# Fitting a nanobody to a PepSY domain

How does a binder cover greasy side chains while satisfying the charges beside them? This site on a PepSY domain-containing protein from Methylocystaceae poses that problem. Its helices present I23, L31 and L35 along with the positive R20, while its strands offer I47 and Y49 among the acidic E45 and D48. All structures and outcomes here are model predictions, and experiments might show something different.

The target sequence is: MARRADPSGGVDCLNGREARRAIAEKRAVTLAQALRTARDAWPGEVIDYRLCTYDGRVAYELTLLADDGRVGRVRVSASDGALLGVR

The starting nanobody is: QVQLVQSGGGLVQAGGSLRLSCAASVRLFDLFVVGWYRQAPGKQRELVADILFDGNANYADSGKGRFTISRDNAKNTVYLQMNRLKPEDTAVYYCHAIAGFRGIPNAWGQGTQVTVSS

Computed backbone of the complex, before any changes:
Amino acid sequence: MARRADPSGGVDCLNGREARRAIAEKRAVTLAQALRTARDAWPGEVIDYRLCTYDGRVAYELTLLADDGRVGRVRVSASDGALLGVR
Amino acid sequence: QVQLVQSGGGLVQAGGSLRLSCAASVRLFDLFVVGWYRQAPGKQRELVADILFDGNANYADSGKGRFTISRDNAKNTVYLQMNRLKPEDTAVYYCHAIAGFRGIPNAWGQGTQVTVSS
Repeated sequence: MARRADPSGGVDCLNGREARRAIAEKRAVTLAQALRTARDAWPGEVIDYRLCTYDGRVAYELTLLADDGRVGRVRVSASDGALLGVR
Repeated sequence: QVQLVQSGGGLVQAGGSLRLSCAASVRLFDLFVVGWYRQAPGKQRELVADILFDGNANYADSGKGRFTISRDNAKNTVYLQMNRLKPEDTAVYYCHAIAGFRGIPNAWGQGTQVTVSS
């Protein structure tokens, strides 16, 4: 199975098989937990998510749409649910 | 490739109920986040409810307490049960799926009209 090209260099997003494995092996907190962290930083509805690696560590990349139409991108550590960044 | 086929909808009197269905022809459906959105004439499309791949649901205030989202992963289907319908619930309803992994684009269903008469 082919991997999607990394749009930001040094970031590699998981395919479906890899994502299922990461979740099944409990190497990733639940999406619900990740969303709680993300929404505390950027209140909004989830319109996209991806599991990706950053320097060998797995994180959720969450895209949230605020009521006023602004889009936030929030990175949350998959291992412990900690906020890693908002942009 | 994700294809979402919606069913249900139609005309119902106020106070009535409808159940919308969104069936996906896709592998790994149990990893998808699926939401129901609606768009009334002259208004922006708005979230009604979504359900995470682990079953956790979130509801917009407009339908909270009246609408229930659920999923049946064995059938690759998500449902929106709408009870105590009001004329202001009249809209085209869309399901939307987020795969959460590389190689599978997000997808929208074709839309289903719900009309609630007084």

Substitutions are always in the binder, whose three binding loops are CDR1, CDR2 and CDR3. Each trial starts from the current lead, the best design so far.

## The helical face around target L31 and R20

Binder V33 rests on target Y49, binder L52 lies against target L31, A32 and L35, and binder A57 has no steady contact. Should V33M+L52H+A57T be considered a downgrade? No, it is predicted to be a large upgrade, and it becomes the current lead.

M33 reaches target L31 as well as Y49, while H52 keeps target L31 and A32. Binder N106 gains a hydrogen bond to the target I47 backbone, though bonds to target E45 and Y49 disappear. The longer methionine may fill space between helix and strand, but its share of the gain is not isolated.

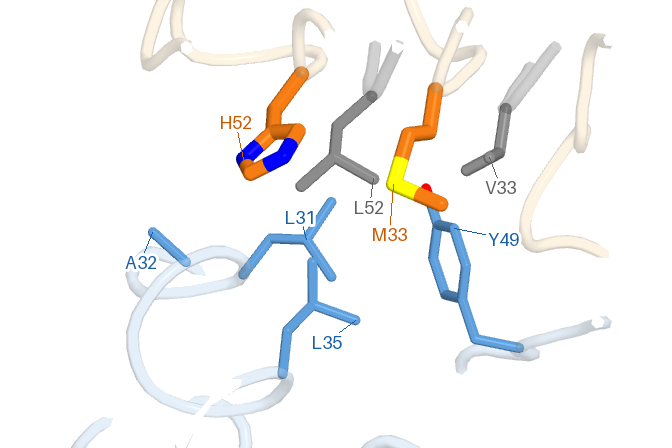
L52H and V33M beside target L31, A32, L35 and Y49, with old side chains gray, new ones orange and target residues blue. The close-ups each come from a single predicted structure, whose polar contacts are dashed; the text goes by what most predictions agree on, which may be fewer bonds.

Binder L31 touches target R20, F53 covers target I23 and L31, and G100 shares a backbone hydrogen bond with target L51. Does L31S+F53W+G100S leave binding unchanged? Yes, predicted binding is about the same, and the current lead stays.

The binder shifts: S31 still touches target R20, W53 adds target R20 and Y49, and S100 bonds to R20 instead of L51. Binder D30 loses its salt bridge to that arginine, so gains and losses may cancel.

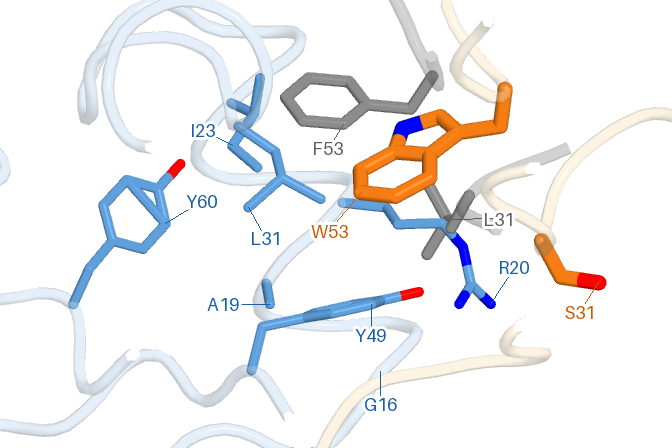
F53W and L31S near target R20, I23, L31 and Y49.

## CDR3 and its neighboring loops

Binder M33 sits on target L31 and Y49, G100 bonds to target L51, and R102 bonds to the target backbone at C13 and L14 while touching N15. How would M33T+G100Y+R102G change engagement? It is predicted to weaken it greatly, leaving no reliable placement. Tyrosine may crowd a spot where glycine lets the backbones approach, though any of the three could contribute.

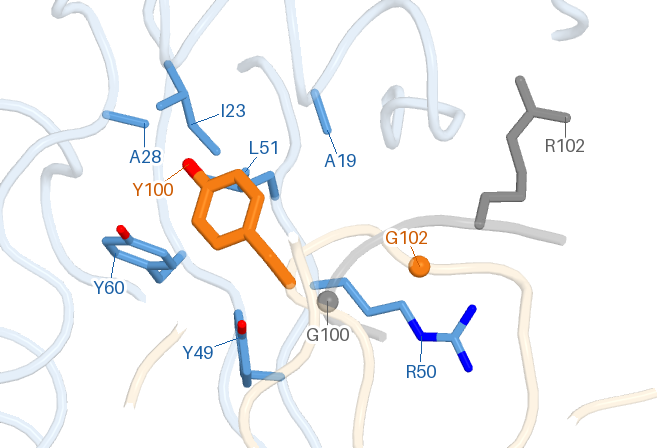
R102G and G100Y overlaid on the current lead's pose, near target Y49, R50 and L51.

Binder D54 grazes target L31, N56 has no steady partner, and F101 lies on target N15, G16 and A19. Could D54F+N56Y+F101Y weaken the interaction? Yes, a severe weakening is predicted. No dependable pose emerges, so crowding by the added rings and hydroxyl is only a guess.

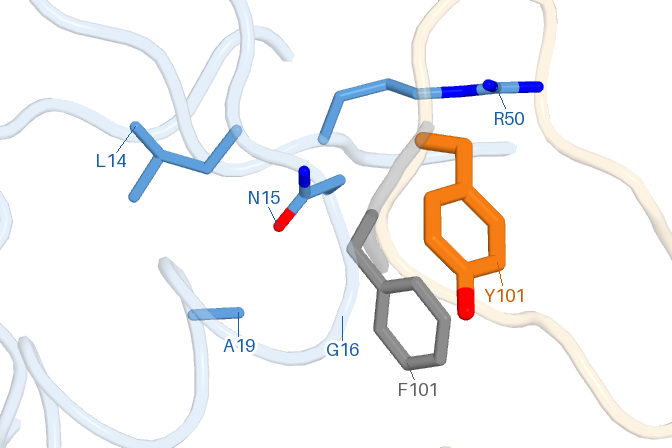
F101Y overlaid on the current lead's pose, near target N15, G16 and A19.

## CDR1 and the helix bearing target G16 and R20

Binder L28 touches target G16, binder L31 touches target R20, and F53 covers target I23 and L31. Is L28F+L31M+F53L a step down? Yes, a large predicted one, with no trustworthy placement. All three positions stay hydrophobic, which suggests that shape matters as well as greasiness.

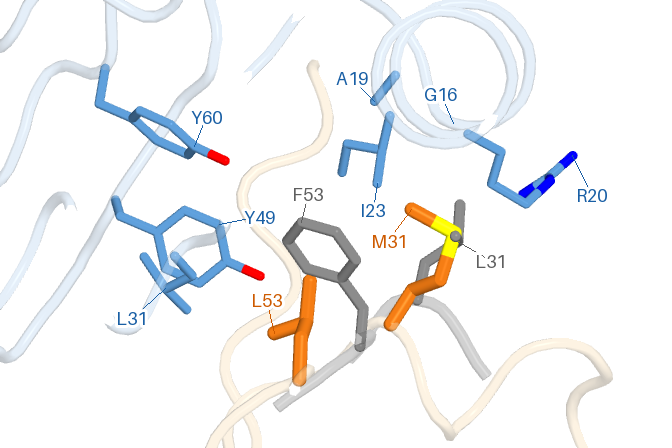
L31M and F53L near target R20, I23 and L31.

Binder D30 forms a salt bridge with target R20, binder L31 leans on the same arginine, and G103 has no steady contact. Does D30E+L31Y+G103P leave binding as it is? No, predicted binding falls sharply, and the pose is uncertain. Larger side chains may fit poorly around the arginine, or proline may distort CDR3.

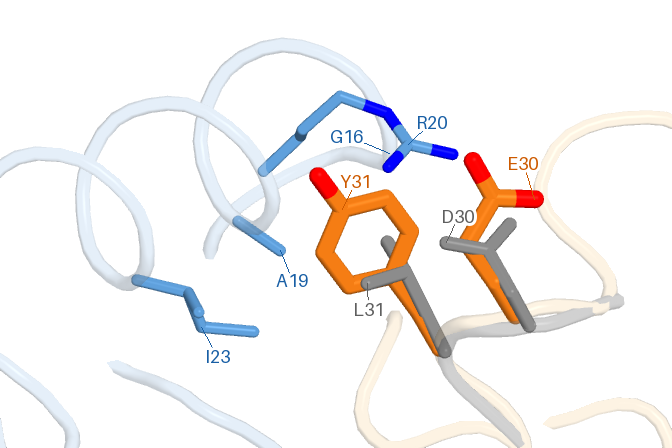
L31Y and D30E overlaid on the current lead's pose, near target G16, A19, R20 and I23.

Binder L31 meets target R20, M33 spans target L31 and Y49, and G100 bonds to target L51. What would L31E+M33V+G100Y do to engagement? It is predicted to weaken it greatly. Glutamate might be expected to suit an arginine, but no reliable pose shows such a pairing. As in an earlier trial, a shorter residue 33 comes with tyrosine at 100, making both suspects.

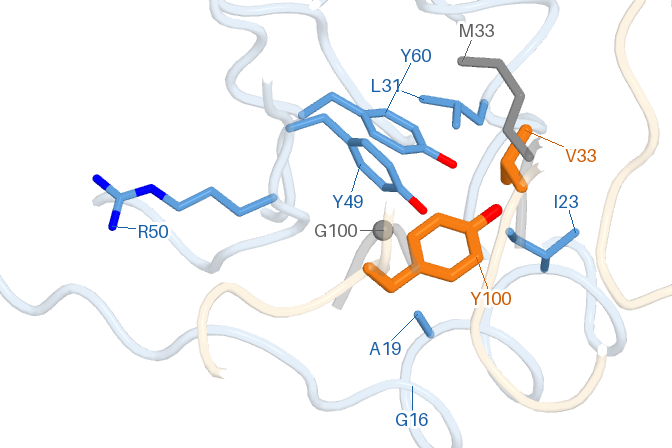
G100Y and M33V near target L31, Y49 and R50.

## The target strand and the stretch around N15

Binder L28 touches target G16, I98 lies along target I47, D48 and Y49, and F101 covers target N15, G16 and A19. Could L28Y+I98A+F101V loosen the interaction? Yes, it is expected to loosen it badly, and the binder cannot be placed with confidence. Trimming two CDR3 side chains plausibly removes useful packing.

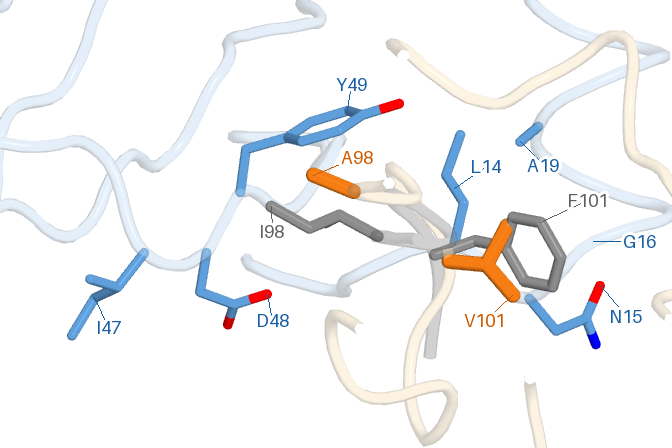
F101V and I98A near target N15, G16, I47 and Y49.

Binder L28 rests on target G16, G100 bonds to target L51, and R102 holds target C13, L14 and N15. Should L28F+G100S+R102S count as a downgrade? Yes, it is computed to be a large one.

F28 touches target G16, R17 and R20, S100 rests on target Y49, and S102 keeps only the backbone bond to target L14. The lost hydrogen bonds may matter, but other contacts appear, so the interface does not clearly explain the drop.

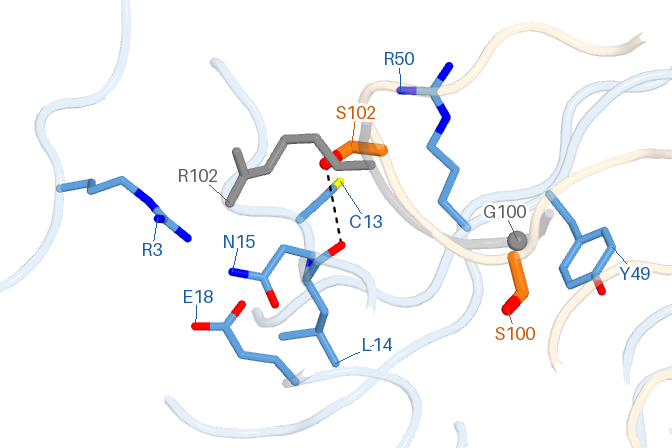
R102S and G100S near target C13, L14, N15 and Y49.

## CDR2 against the helices

Binder D30 pairs with target R20, H52 sits on target L31 and A32, and R102 contacts target C13 through N15. Is binding unchanged by D30W+H52Y+R102T? No, modelled binding drops steeply, with no convincing pose. Tryptophan cannot keep the salt bridge, and two larger rings may be hard to accommodate.

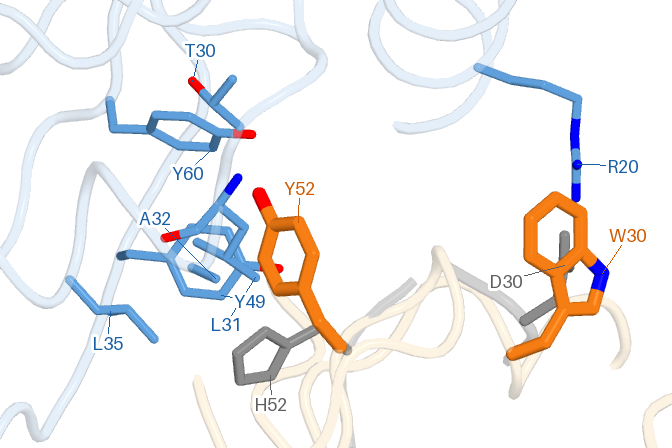
H52Y and D30W overlaid on the current lead's pose, near target R20, L31 and A32.

Binder F53 covers target I23 and L31, D54 just brushes target L31, and G100 bonds to target L51. How would F53M+D54L+G100E alter engagement? Predicted engagement is much weaker, and the placement is unresolved. Losing a flat ring or a flexible glycine could be responsible.

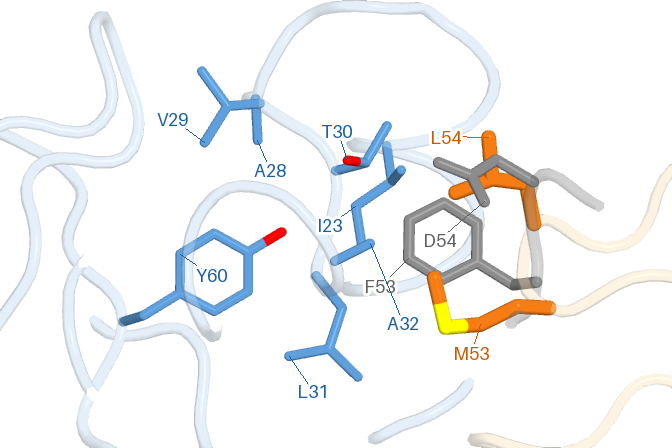
F53M and D54L near target I23, T30, L31 and A32.

## CDR3 along target Y49

Binder I98 contacts target I47, D48 and Y49, A99 skims target Y49, and I104 has no steady partner. Could I98L+A99R+I104T weaken the interaction? That is unlikely; it is predicted to strengthen it, and this variant becomes the current lead.

L98 adds target V46, R99 makes a backbone hydrogen bond with target Y49, and T104 still lacks a steady contact. Binder M33 gains target L35, while G100 gives up its bond to target L51. Leucine branches farther from the backbone than isoleucine and may seat the loop better, although the three substitutions cannot be separated.

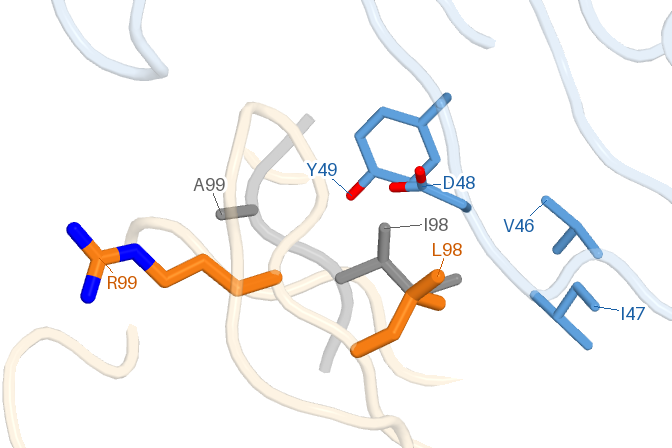
I98L and A99R near target V46, I47, D48 and Y49.

Binder D54 now touches target I23, and L98 spans target V46 through Y49. F101 covers target N15, G16, A19, Y49 and R50, pairing backbones with Y49. Is D54E+L98Q+F101P a downgrade? Yes, a large one is predicted, with no settled pose. Glutamine makes a greasy contact polar, and proline has neither an aromatic ring nor a backbone NH, so either could disturb the fit.

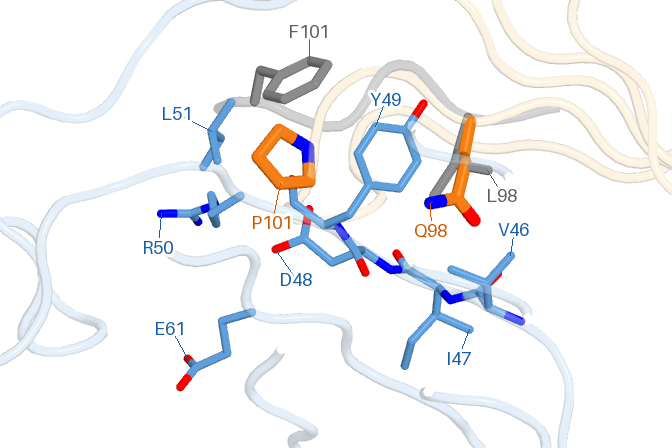
F101P and L98Q overlaid on the current lead's pose, near target V46 through L51.

## Around target R20 and R39

Binder L31 touches target G16 and R17, D50 forms a salt bridge with target R39, and F101 lies between target G16 and Y49. Does L31V+D50E+F101S leave binding the same? No, predicted binding goes far down.

V31 has no steady contact, E50 keeps the salt bridge, and S101 bonds to the target G16 backbone while touching Y49. A small polar residue probably cannot replace the ring's broad packing, though the other substitutions may contribute.

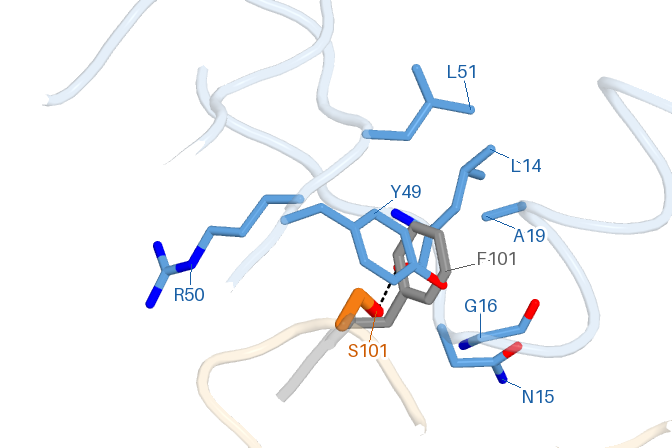
F101S near target G16, A19, Y49 and R50.

Binder L31 lies on target G16 and R17, V34 has no steady contact, and R102 now sits near the like charge of target R4. How would L31D+V34F+R102G change engagement? It is predicted to strengthen it, and the variant becomes the current lead.

D31 takes over the salt bridge to target R20 from binder D30. Binder G102 and F101 gain backbone hydrogen bonds with target D48, while F34 makes no steady contact. A better placed acid and relief of charge repulsion may both help.

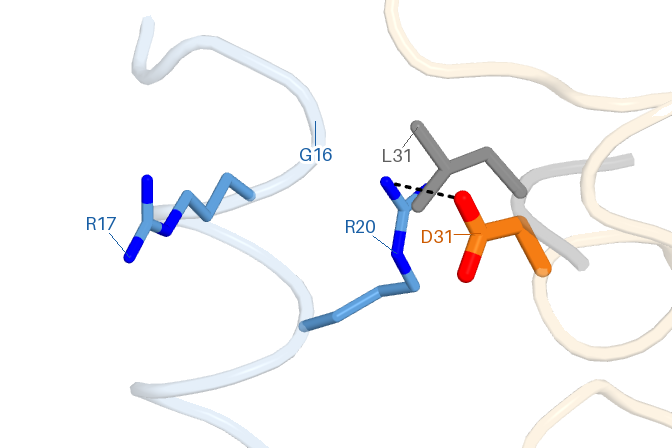
L31D near target G16, R17 and R20.

Binder D30 now lacks a steady partner, H52 covers target L31, A32 and L35 while bonding to the A32 backbone, and F53 rests on target R20 and I23. Could D30E+H52F+F53Y weaken the interaction? Probably not; it is predicted to stay similar, and the current lead is kept.

E30 remains unengaged, F52 keeps the packing without the hydrogen bond, and Y53 touches target R20 and L31. Rings of similar size appear able to do similar work here.

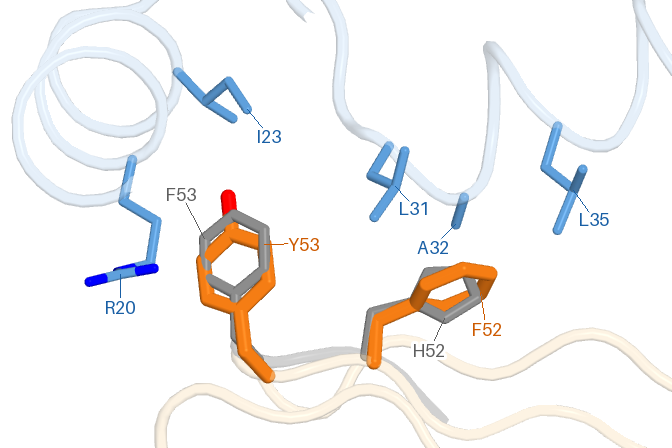
H52F and F53Y near target R20, I23, L31, A32 and L35.

## The whole interface

The best design combines V33M+L52H+A57T, I98L+A99R+I104T and L31D+V34F+R102G. It has a confidently modelled interface and is predicted to bind far better than the start.

Its sequence is: QVQLVQSGGGLVQAGGSLRLSCAASVRLFDDFMFGWYRQAPGKQRELVADIHFDGNTNYADSGKGRFTISRDNAKNTVYLQMNRLKPEDTAVYYCHALRGFGGTPNAWGQGTQVTVSS

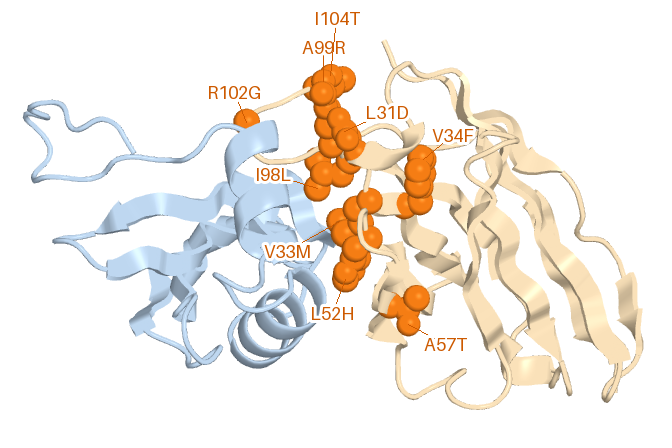
The final complex, with the target pale blue, the binder pale orange and side chains that differ from the start as orange spheres.

The predictions favor a hydrophobic center: binder M33 on target L35, V46 and Y49, binder L98 along the strand, and binder F101 between helix and strand. Backbone hydrogen bonds tie CDR3 to target D48 and Y49, and rings at binder 52 and 53 cover the helices. Around this center they favor complementary charges, with binder D31, D50 and R45 facing target R20, R39 and E45, respectively.

They disfavor combinations that shorten binder 33, make 98 small or polar, remove the aromatic ring at 53 or 101, or put tyrosine or glutamate at 100. Because every trial changes several residues together, each preference remains an inference.